# Antibody variants against a bacterial Fido domain-containing protein

Target sequence: MEDIIFLSVDDVLLLHTDTIEIGCGSYGIRDHSLLDAAVAMPRQQFGGDYLHQDLPGMAASHMFHISQSHPFIYGSKRTAVLSDLVFLSLNGIRELPDPNELERVTLQVAAGEMGKDVSTRWIRNQVSGKK

Starting antibody Fv: VH: QITLKESGPTLVKPTQTLTLTCSFSGFSLDDFFLTVGWIRQPPGKALEWLALIRANDRTYHTTSLKTRLTISKDTSKNQVVLTMTNMDPVDTATYYCAREPRFTLLIEDNPPIWGQGTTVTVSS VL: ELVLTQPPSVSAAPGQKVTISCSGSSSNDGGHAVSWYQQLPGTAPKLLIYDSNKRLSGIPDRFSGSKSGTSATLGITGLQTGDEADYYCGTYDFSEGRYVFGGGTELTVL

Structure prediction before any mutation:
């Protein structure tokens, strides 16, 4: 039994509001089904076991799917970065990825220049390799 | 023990600026997962949410009062300050500050805690 | 602009059941999590229900919440005279970056 804290759609929307300028027309969900799917990815299970094997893998799933699917009109990449960091922090990871480096990785994922496996391994190394 | 207490003038003349202070203990607003906000209630009327501030200094204000409200924090004093300009008799209300968790999933471990409120009368 | 509409008052006898509705003018698809607050006379509001249907620890199970679309309901069974209070719903308006309370419902226990 694992007491993993998962973000809801409303939690991710709350983070999204911090990435945009309210009242300037930048708020908007481009595709609700893509948003729902991206938010659900970290908690996916097969046969009663989580599909993503550890907290960094779950966080990377958040970052990858939000950034790759672009569920918001604006701020999808920044929301992906915040969702990754907030998920790790809520679940007790103290050695978080550097936000500037995570943003750079997220840009590469969004551009299709970095795959899910590579970005997941990078995140895993950041939380386990920190001094 | 977490506590919040509102302080400031109880009587303000029309057109003056109201400054209210929320003094708190038992938590830090440097905590990314906590927020402090202000709510008011005119006598016999509904609650009206006013503003909030977060650890990252991002602030939010009710739309109708956005140009009149400023919210800030002073981390060295464990205080949050609400300023409201151009007071009018319709602004007579009990003003509450409250600490709330940033996310709904945190409510059980960090339930909302309200101050007792301070009543502000705006009258000539 | 999001407005949450509640009936201004409801009443029932001790031991009875009441429901209090909270209807939103939808501003976001599917609606969002709703909270319910109790305000006893002369006191600050107290959270009862969060995330539409979850009771805060220490709240009696005769209080319940539900949501369907943009409409939410607070149910109170086994009414006691101590339940006489004002009740507010609330939700977050993400497009405006602000929280919204309903107009409140005065519960009278007769």
């Amino acid at each position: 039994m694992e007491d993993i804290i998962f973000l809801s759609v409303d939690d991710v929307l709350l983070l999204h509001t911090d990435t945009i300028e309210i009242g300037c027309g930048s708020y908007g969900i481009r595709d609700h089904s893509l948003l729902d799917a991206a938010v659900a990815m970290p908690r996916q299970q097969f046969g009663g076991d989580y599909l993503h094997q550890d907290l960094p893998g779950m966080a990377a799933s958040h970052m990858f799917h939000i950034s790759q699917s672009h569920p918001f009109i604006y701020g999808s990449k920044r929301t992906a970065v915040l969702s990754d960091l907030v998920f790790l922090s809520l679940n007790g990871i103290r050695e978080l990825p550097d936000p500037n480096e995570l943003e750079r990785v997220t840009l590469q994922v969004a551009a299709g220049e970095m795959g899910k496996d590579v970005s997941t391994r990078w995140i895993r190394n950041q939380v386990s390799g920190k001094k | 023990q977490i506590t919040l207490k509102e302080s400031g003038p109880t009587l303000v003349k029309p057109t003056q600026t109201l400054t209210l202070t929320c003094s708190f203990s038992g938590f830090s607003l440097d905590d990314f997962f906590l927020t402090v906000g202000w709510i008011r209630q005119p006598p016999g009327k509904a609650l009206e949410w006013l503003a909030l501030i977060r650890a990252n200094d991002r602030t939010y204000h009710t739309t109708s009062l956005k140009t009149r409200l400023t919210i800030s924090k002073d981390t060295s004093k464990n205080q949050v300050v609400l300023t409201m300009t151009n007071m009018d008799p319709v602004d007579t209300a009990t003003y509450y500050c409250a600490r709330e968790p940033r996310f709904t999933l945190l409510i059980e471990d960090n339930p909302p805690i309200w101050g007792q409120g301070t009543t502000v009368t705006v009258s000539s | 602009e999001l407005v949450l509409t509640q009936p201004p008052s409801v009443s029932a006898a001790p031991g009875q059941k009441v429901t209090i509705s909270c209807s939103g003018s939808s501003s976001n698809d599917g609606g969002h999590a709703v909270s319910w607050y109790q305000q006893l006379p002369g006191t600050a509001p107290k959270l009862l229900i969060y995330d539409s249907n979850k009771r805060l620890s220490g709240i009696p199970d005769r209080f319940s919440g539900s949501k369907s679309g943009t409409s939410a309901t607070l149910g109170i069974t086994g009414l006691q005279t101590g339940d006489e209070a004002d009740y507010y719903c609330g939700t977050y308006d993400f497009s405006e970056g602000r929280y919204v309370f309903g107009g409140g419902t005065e519960l009278t226990v007769l």

The site on this Fido domain-containing protein is mostly helical, with Asp10, Asp11 and Asp18 lying among hydrophobic residues such as Leu13, Leu14, Val86 and Leu90. Target loops contribute Ile5 and Tyr27.

Antibody residues carry a VH or VL label, all others belong to the target, and numbering is sequential along each chain. Each mutant is compared with the parent sequence, meaning the best design so far. All structures and binding outcomes here are computed rather than measured.

## VH L105S

True or false: VH L105S would boost predicted affinity for the target.

Result: True, predicted affinity goes up, and the change is carried forward. In CDR-H3, VH Leu105 rests against target Ile5, Leu7 and Leu90, whereas serine only grazes this area. Neighboring VH Thr104 gains a backbone hydrogen bond to target Asp11, while VL His32 loses its bond to target Asp10. A smaller side chain may let the loop settle more favorably.

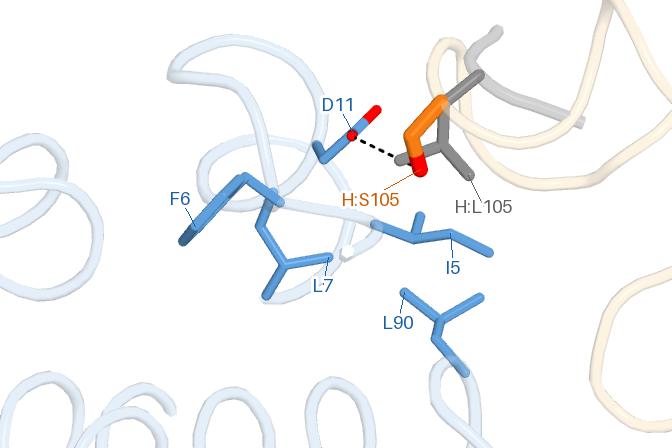
VH L105S near target Ile5, Leu7, Asp11 and Leu90, with the old side chain gray, the new one orange and target residues blue. The close-ups each come from a single predicted structure, whose polar contacts are dashed; a bond that most other predictions lack is treated as absent in the text.

## VL S95V

Would you keep the VL S95V mutant or drop it?

Result: Drop it; predicted binding suffers. Serine and valine both lie against target Tyr27 at this CDR-L3 position, so the contacts do not explain the loss.

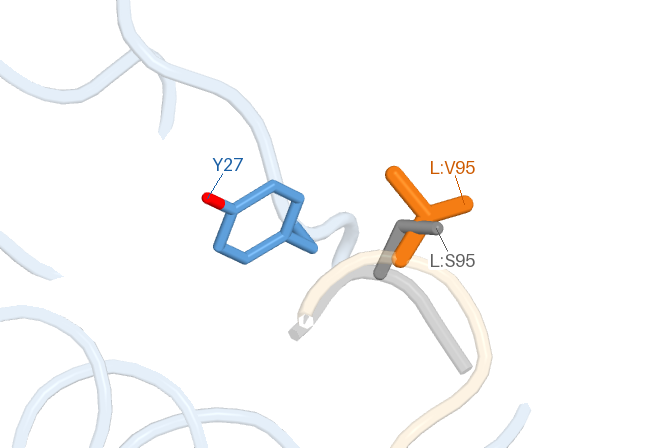
VL S95V beside target Tyr27.

## VL G97R

Imagine a mutant that differs from the parent sequence only by VL G97R. How would its affinity compare?

Result: Predicted affinity is higher, and the change is kept. VL Gly97 in CDR-L3 only brushes target Ile22, but arginine reaches Thr17 and Glu21, forming a salt bridge with the latter. VH Arg58 and VH Tyr60 also engage target Glu21. Pairing this acid plausibly outweighs the loss of VH Arg58's bonds to the backbone of target Thr17 and Asp18, and of VH Phe32's contact with target Val86.

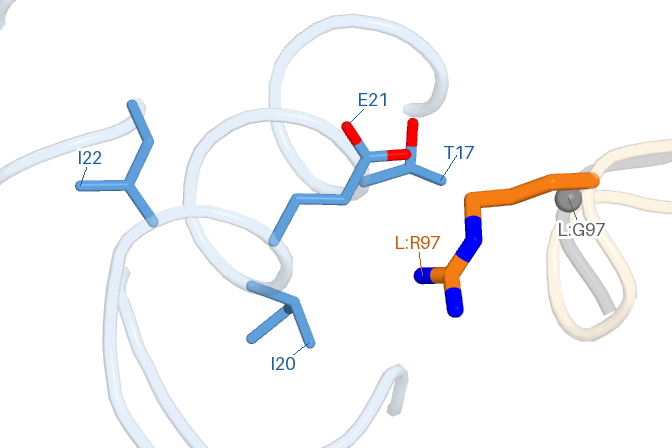
VL G97R with target Thr17, Ile20, Glu21 and Ile22.

## VH S105F

Does VH S105F improve binding to the target?

Result: No, modelled binding is worse, so serine stays. In the current parent sequence, VH Ser105 hydrogen-bonds to target Asp11 through both backbone and side chain. Phenylalanine trades these bonds for packing against target Ile5, Leu7, Asp11, Val86 and Leu90. Although VH Thr104 gains hydrogen bonds, VH Phe33 loses target Ser89 and Leu90, and VH Phe103 loses target Val86, suggesting that the ring crowds its neighbors.

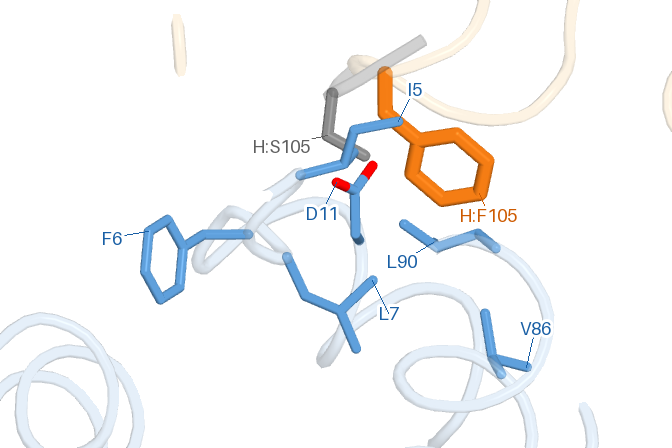
VH S105F among target Ile5, Leu7, Asp11, Val86 and Leu90.

## VH R58K

True or false: VH R58K would cost the antibody some of its binding.

Result: False; predicted binding is retained. Either side chain at this CDR-H2 position forms a salt bridge with target Glu21, so lysine appears to be an adequate substitute. With nothing gained, the parent sequence keeps arginine.

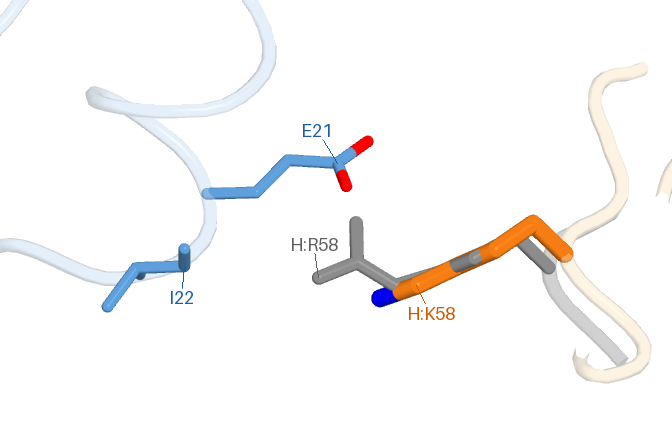
VH R58K near target Glu21 and Ile22.

## VH R102F

True or false: VH R102F would raise affinity for the target.

Result: False; computed affinity stays level, and the change is set aside. This CDR-H3 residue exchanges a salt bridge with target Asp18 for hydrophobic contact with Leu14. VH Arg58 now leans on target Asp18, while it and VH Tyr60 let go of target Glu21. The gains and losses may roughly cancel.

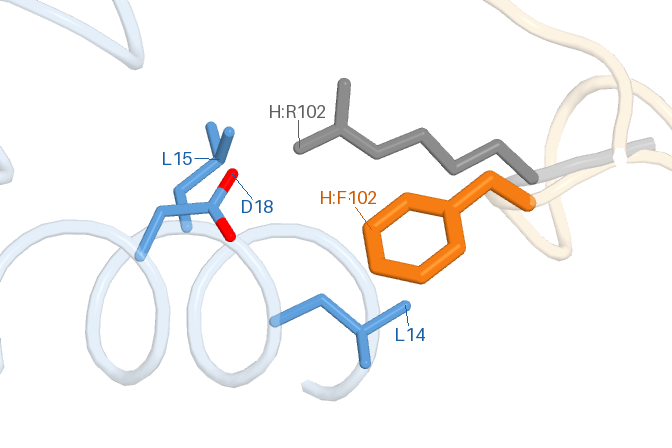
VH R102F with target Leu14, Leu15 and Asp18.

## VH L106F

Would you keep the VH L106F mutant or drop it?

Result: Drop it; modelled binding weakens. Both side chains touch target Ile5 and Leu90 from CDR-H3. The mutant even adds contact between VH Phe32 and target Val86, plus hydrogen bonds from VH Thr104 to target Ser8 and Asp11. The contacts leave the decline unexplained, though a rigid ring may fit less comfortably than leucine.

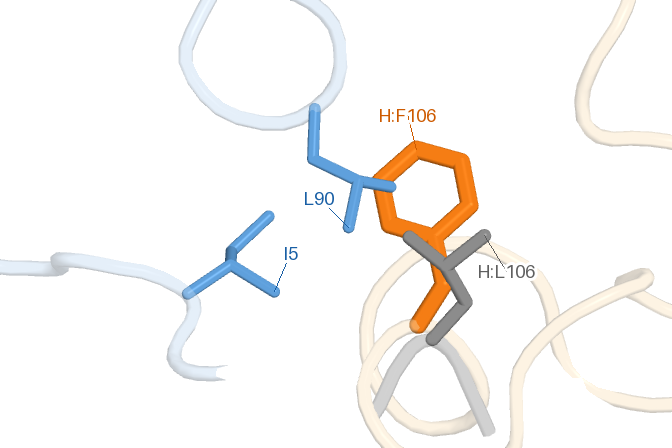
VH L106F beside target Ile5 and Leu90.

## VL F94L

Imagine the parent sequence with VL F94L as its only change. How would affinity compare?

Result: Predicted affinity is far lower, so phenylalanine stays. VL Phe94 in CDR-L3 spans target Asp10, Leu13, Leu14, Thr17 and Tyr27, whereas leucine no longer reaches Asp10 or Leu14. VH Phe103 also loses target Leu14, and VH Tyr60 loses target Glu21. The broad ring seems to fill this surface and help position the VH contacts too.

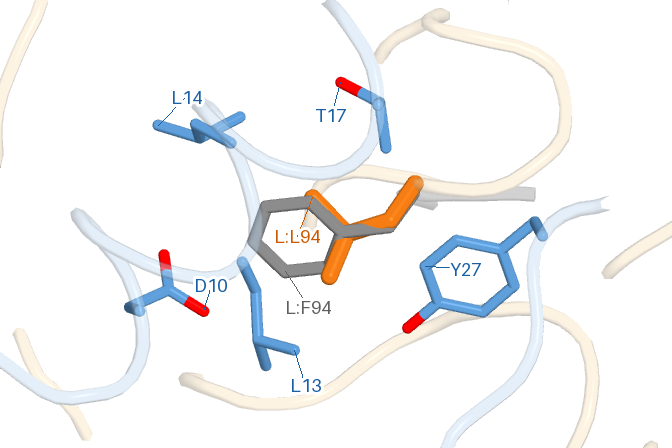
VL F94L with target Asp10, Leu13, Leu14, Thr17 and Tyr27.

## VH D109K

Does VH D109K improve binding to the target?

Result: Yes, predicted binding improves, and the change joins the parent sequence. VH Asp109 in CDR-H3 has no lasting contact with the target, while lysine lies against target Ile5. Replacing a negative charge with a positive one may also suit the target's acidic N-terminal stretch, although no salt bridge appears.

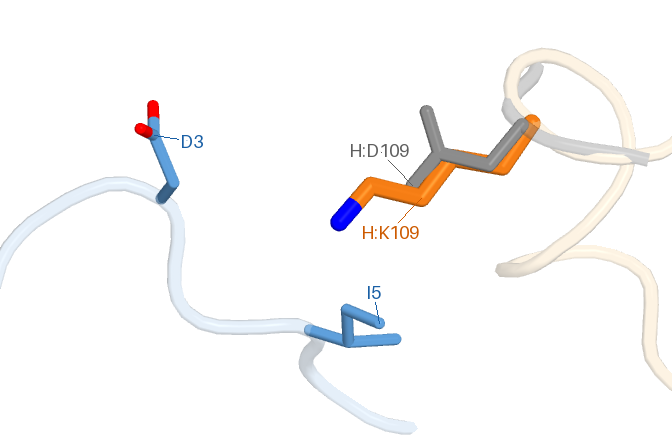
VH D109K near target Asp3 and Ile5.

## VL H32Y

True or false: VL H32Y would cost the antibody some of its binding.

Result: False; computed binding holds about steady. VL His32 in CDR-L1 only skims target Asp10, whereas tyrosine meets target Val9 and Leu13 and hydrogen-bonds to Asp36. These added contacts bring no clear benefit, and histidine remains.

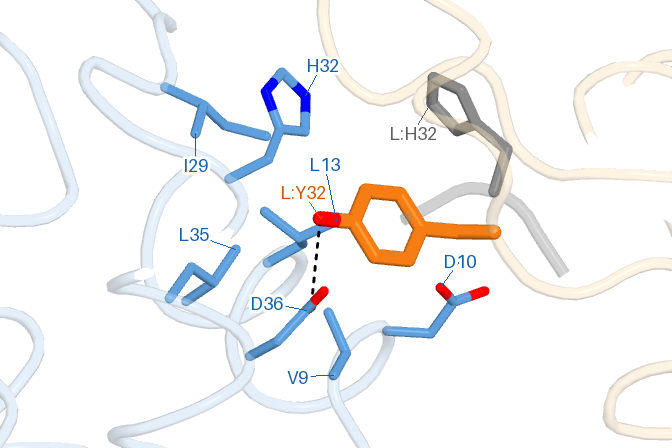
VL H32Y with target Val9, Asp10, Leu13 and Asp36.

## VH S105R

True or false: VH S105R would boost affinity for the target.

Result: False; predicted affinity goes down, and serine is retained. Arginine lies against target Ile5 and Ser8 but gives up the hydrogen bonds to Asp11, forming no salt bridge in return. VH Lys109 loses target Ile5, VH Tyr60 switches from target Glu21 to Asp18, and VH Arg58 gains a salt bridge to that aspartate. As with leucine and phenylalanine, a larger side chain seems to disturb the loop's fit around target Asp11.

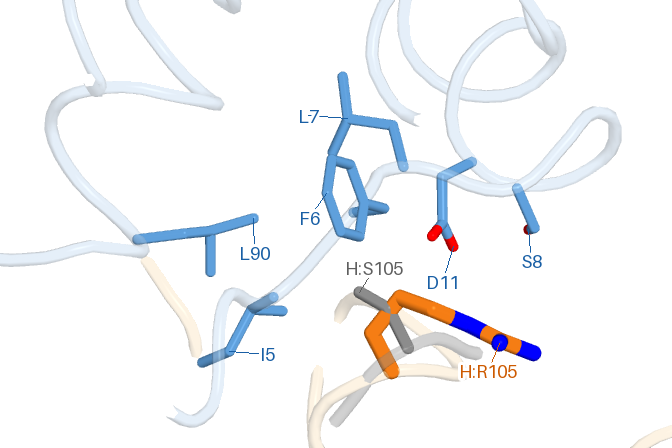
VH S105R among target Ile5, Ser8, Asp11 and Leu90.

## VL G30K

Would you keep the VL G30K mutant or drop it?

Result: Either way, predicted binding hardly shifts, and the parent sequence stands. VL Gly30 in CDR-L1 makes a backbone hydrogen bond to target His32, while lysine finds no consistent partner. That bond probably contributes little.

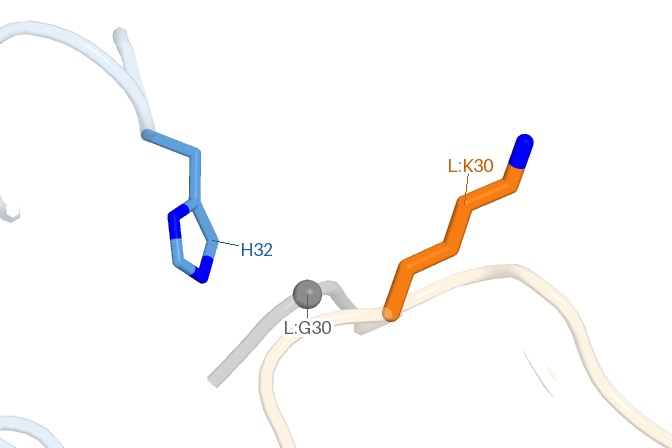
VL G30K near target His32.

## VL F94I

Imagine a mutant that differs from the parent sequence only by VL F94I. How would its affinity compare?

Result: Expected affinity is lower, and the change is dropped. Isoleucine keeps contact with target Asp10, Leu13, Leu14 and Tyr27 but loses Thr17. Together with the leucine mutant, this suggests that hydrophobicity alone cannot replace the ring's size and flat shape.

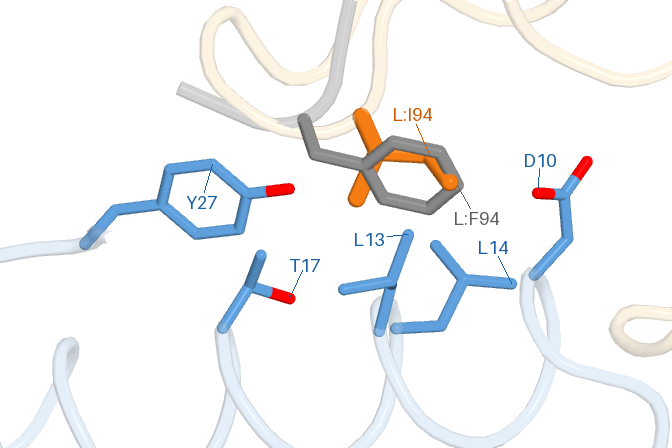
VL F94I with target Asp10, Leu13, Leu14, Thr17 and Tyr27.

## VL G30S

Does VL G30S improve binding to the target?

Result: No, it is predicted to be roughly neutral, so glycine stays. Like lysine, serine loses the backbone bond to target His32 and makes no stable contact, again suggesting that this bond is dispensable.

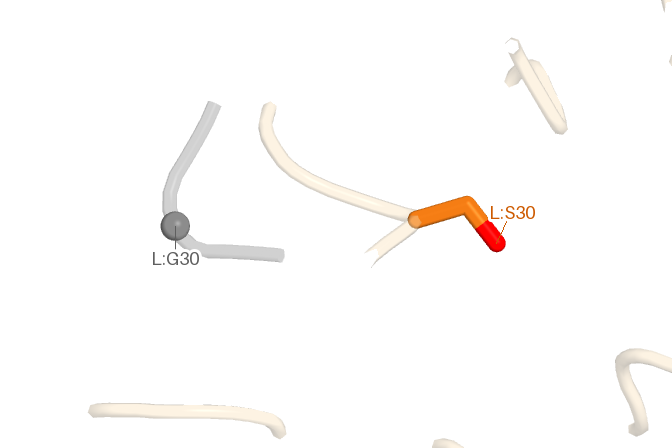
VL G30S with the old binder laid onto the new pose and no target residue close enough to be drawn.

## The final design and what the target favors

The best design combines VH L105S, VH D109K and VL G97R. It is predicted to bind far better than the starting antibody, and its interface is modelled with confidence.

Final sequence: VH: QITLKESGPTLVKPTQTLTLTCSFSGFSLDDFFLTVGWIRQPPGKALEWLALIRANDRTYHTTSLKTRLTISKDTSKNQVVLTMTNMDPVDTATYYCAREPRFTSLIEKNPPIWGQGTTVTVSS VL: ELVLTQPPSVSAAPGQKVTISCSGSSSNDGGHAVSWYQQLPGTAPKLLIYDSNKRLSGIPDRFSGSKSGTSATLGITGLQTGDEADYYCGTYDFSERRYVFGGGTELTVL

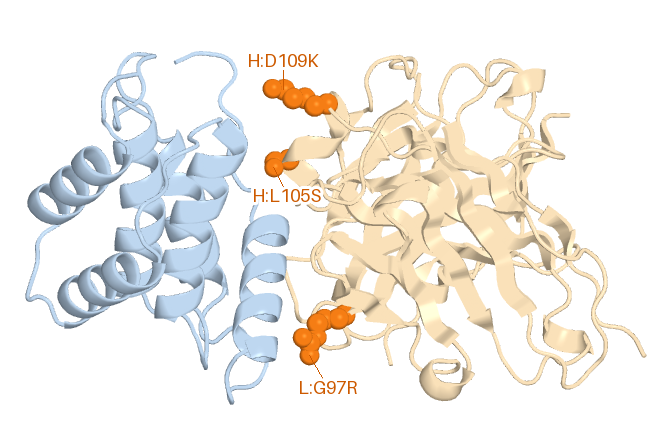
The whole final complex, with the target pale blue, the antibody pale orange and side chains that differ from the start as orange spheres.

The predictions favor a hydrophobic center with polar partners for the target's acids. VL Phe94 does best as an aromatic ring over target Leu13, Leu14, Thr17 and Tyr27. VH Phe103, never varied, covers target Leu14, Leu15 and Val86, while VH Leu106 meets target Leu90. Around them, the models prefer a small hydrogen-bonding serine at VH 105 for target Asp11, arginine at VL 97 for target Glu21, and lysine at VH 109 beside target Ile5.

VH 58, VH 102, VL 30 and VL 32 tolerate the changes tried, without predicted gain. The predictions argue against bulky side chains at VH 105, phenylalanine at VH 106, valine at VL 95 and aliphatic replacements for VL Phe94, especially leucine.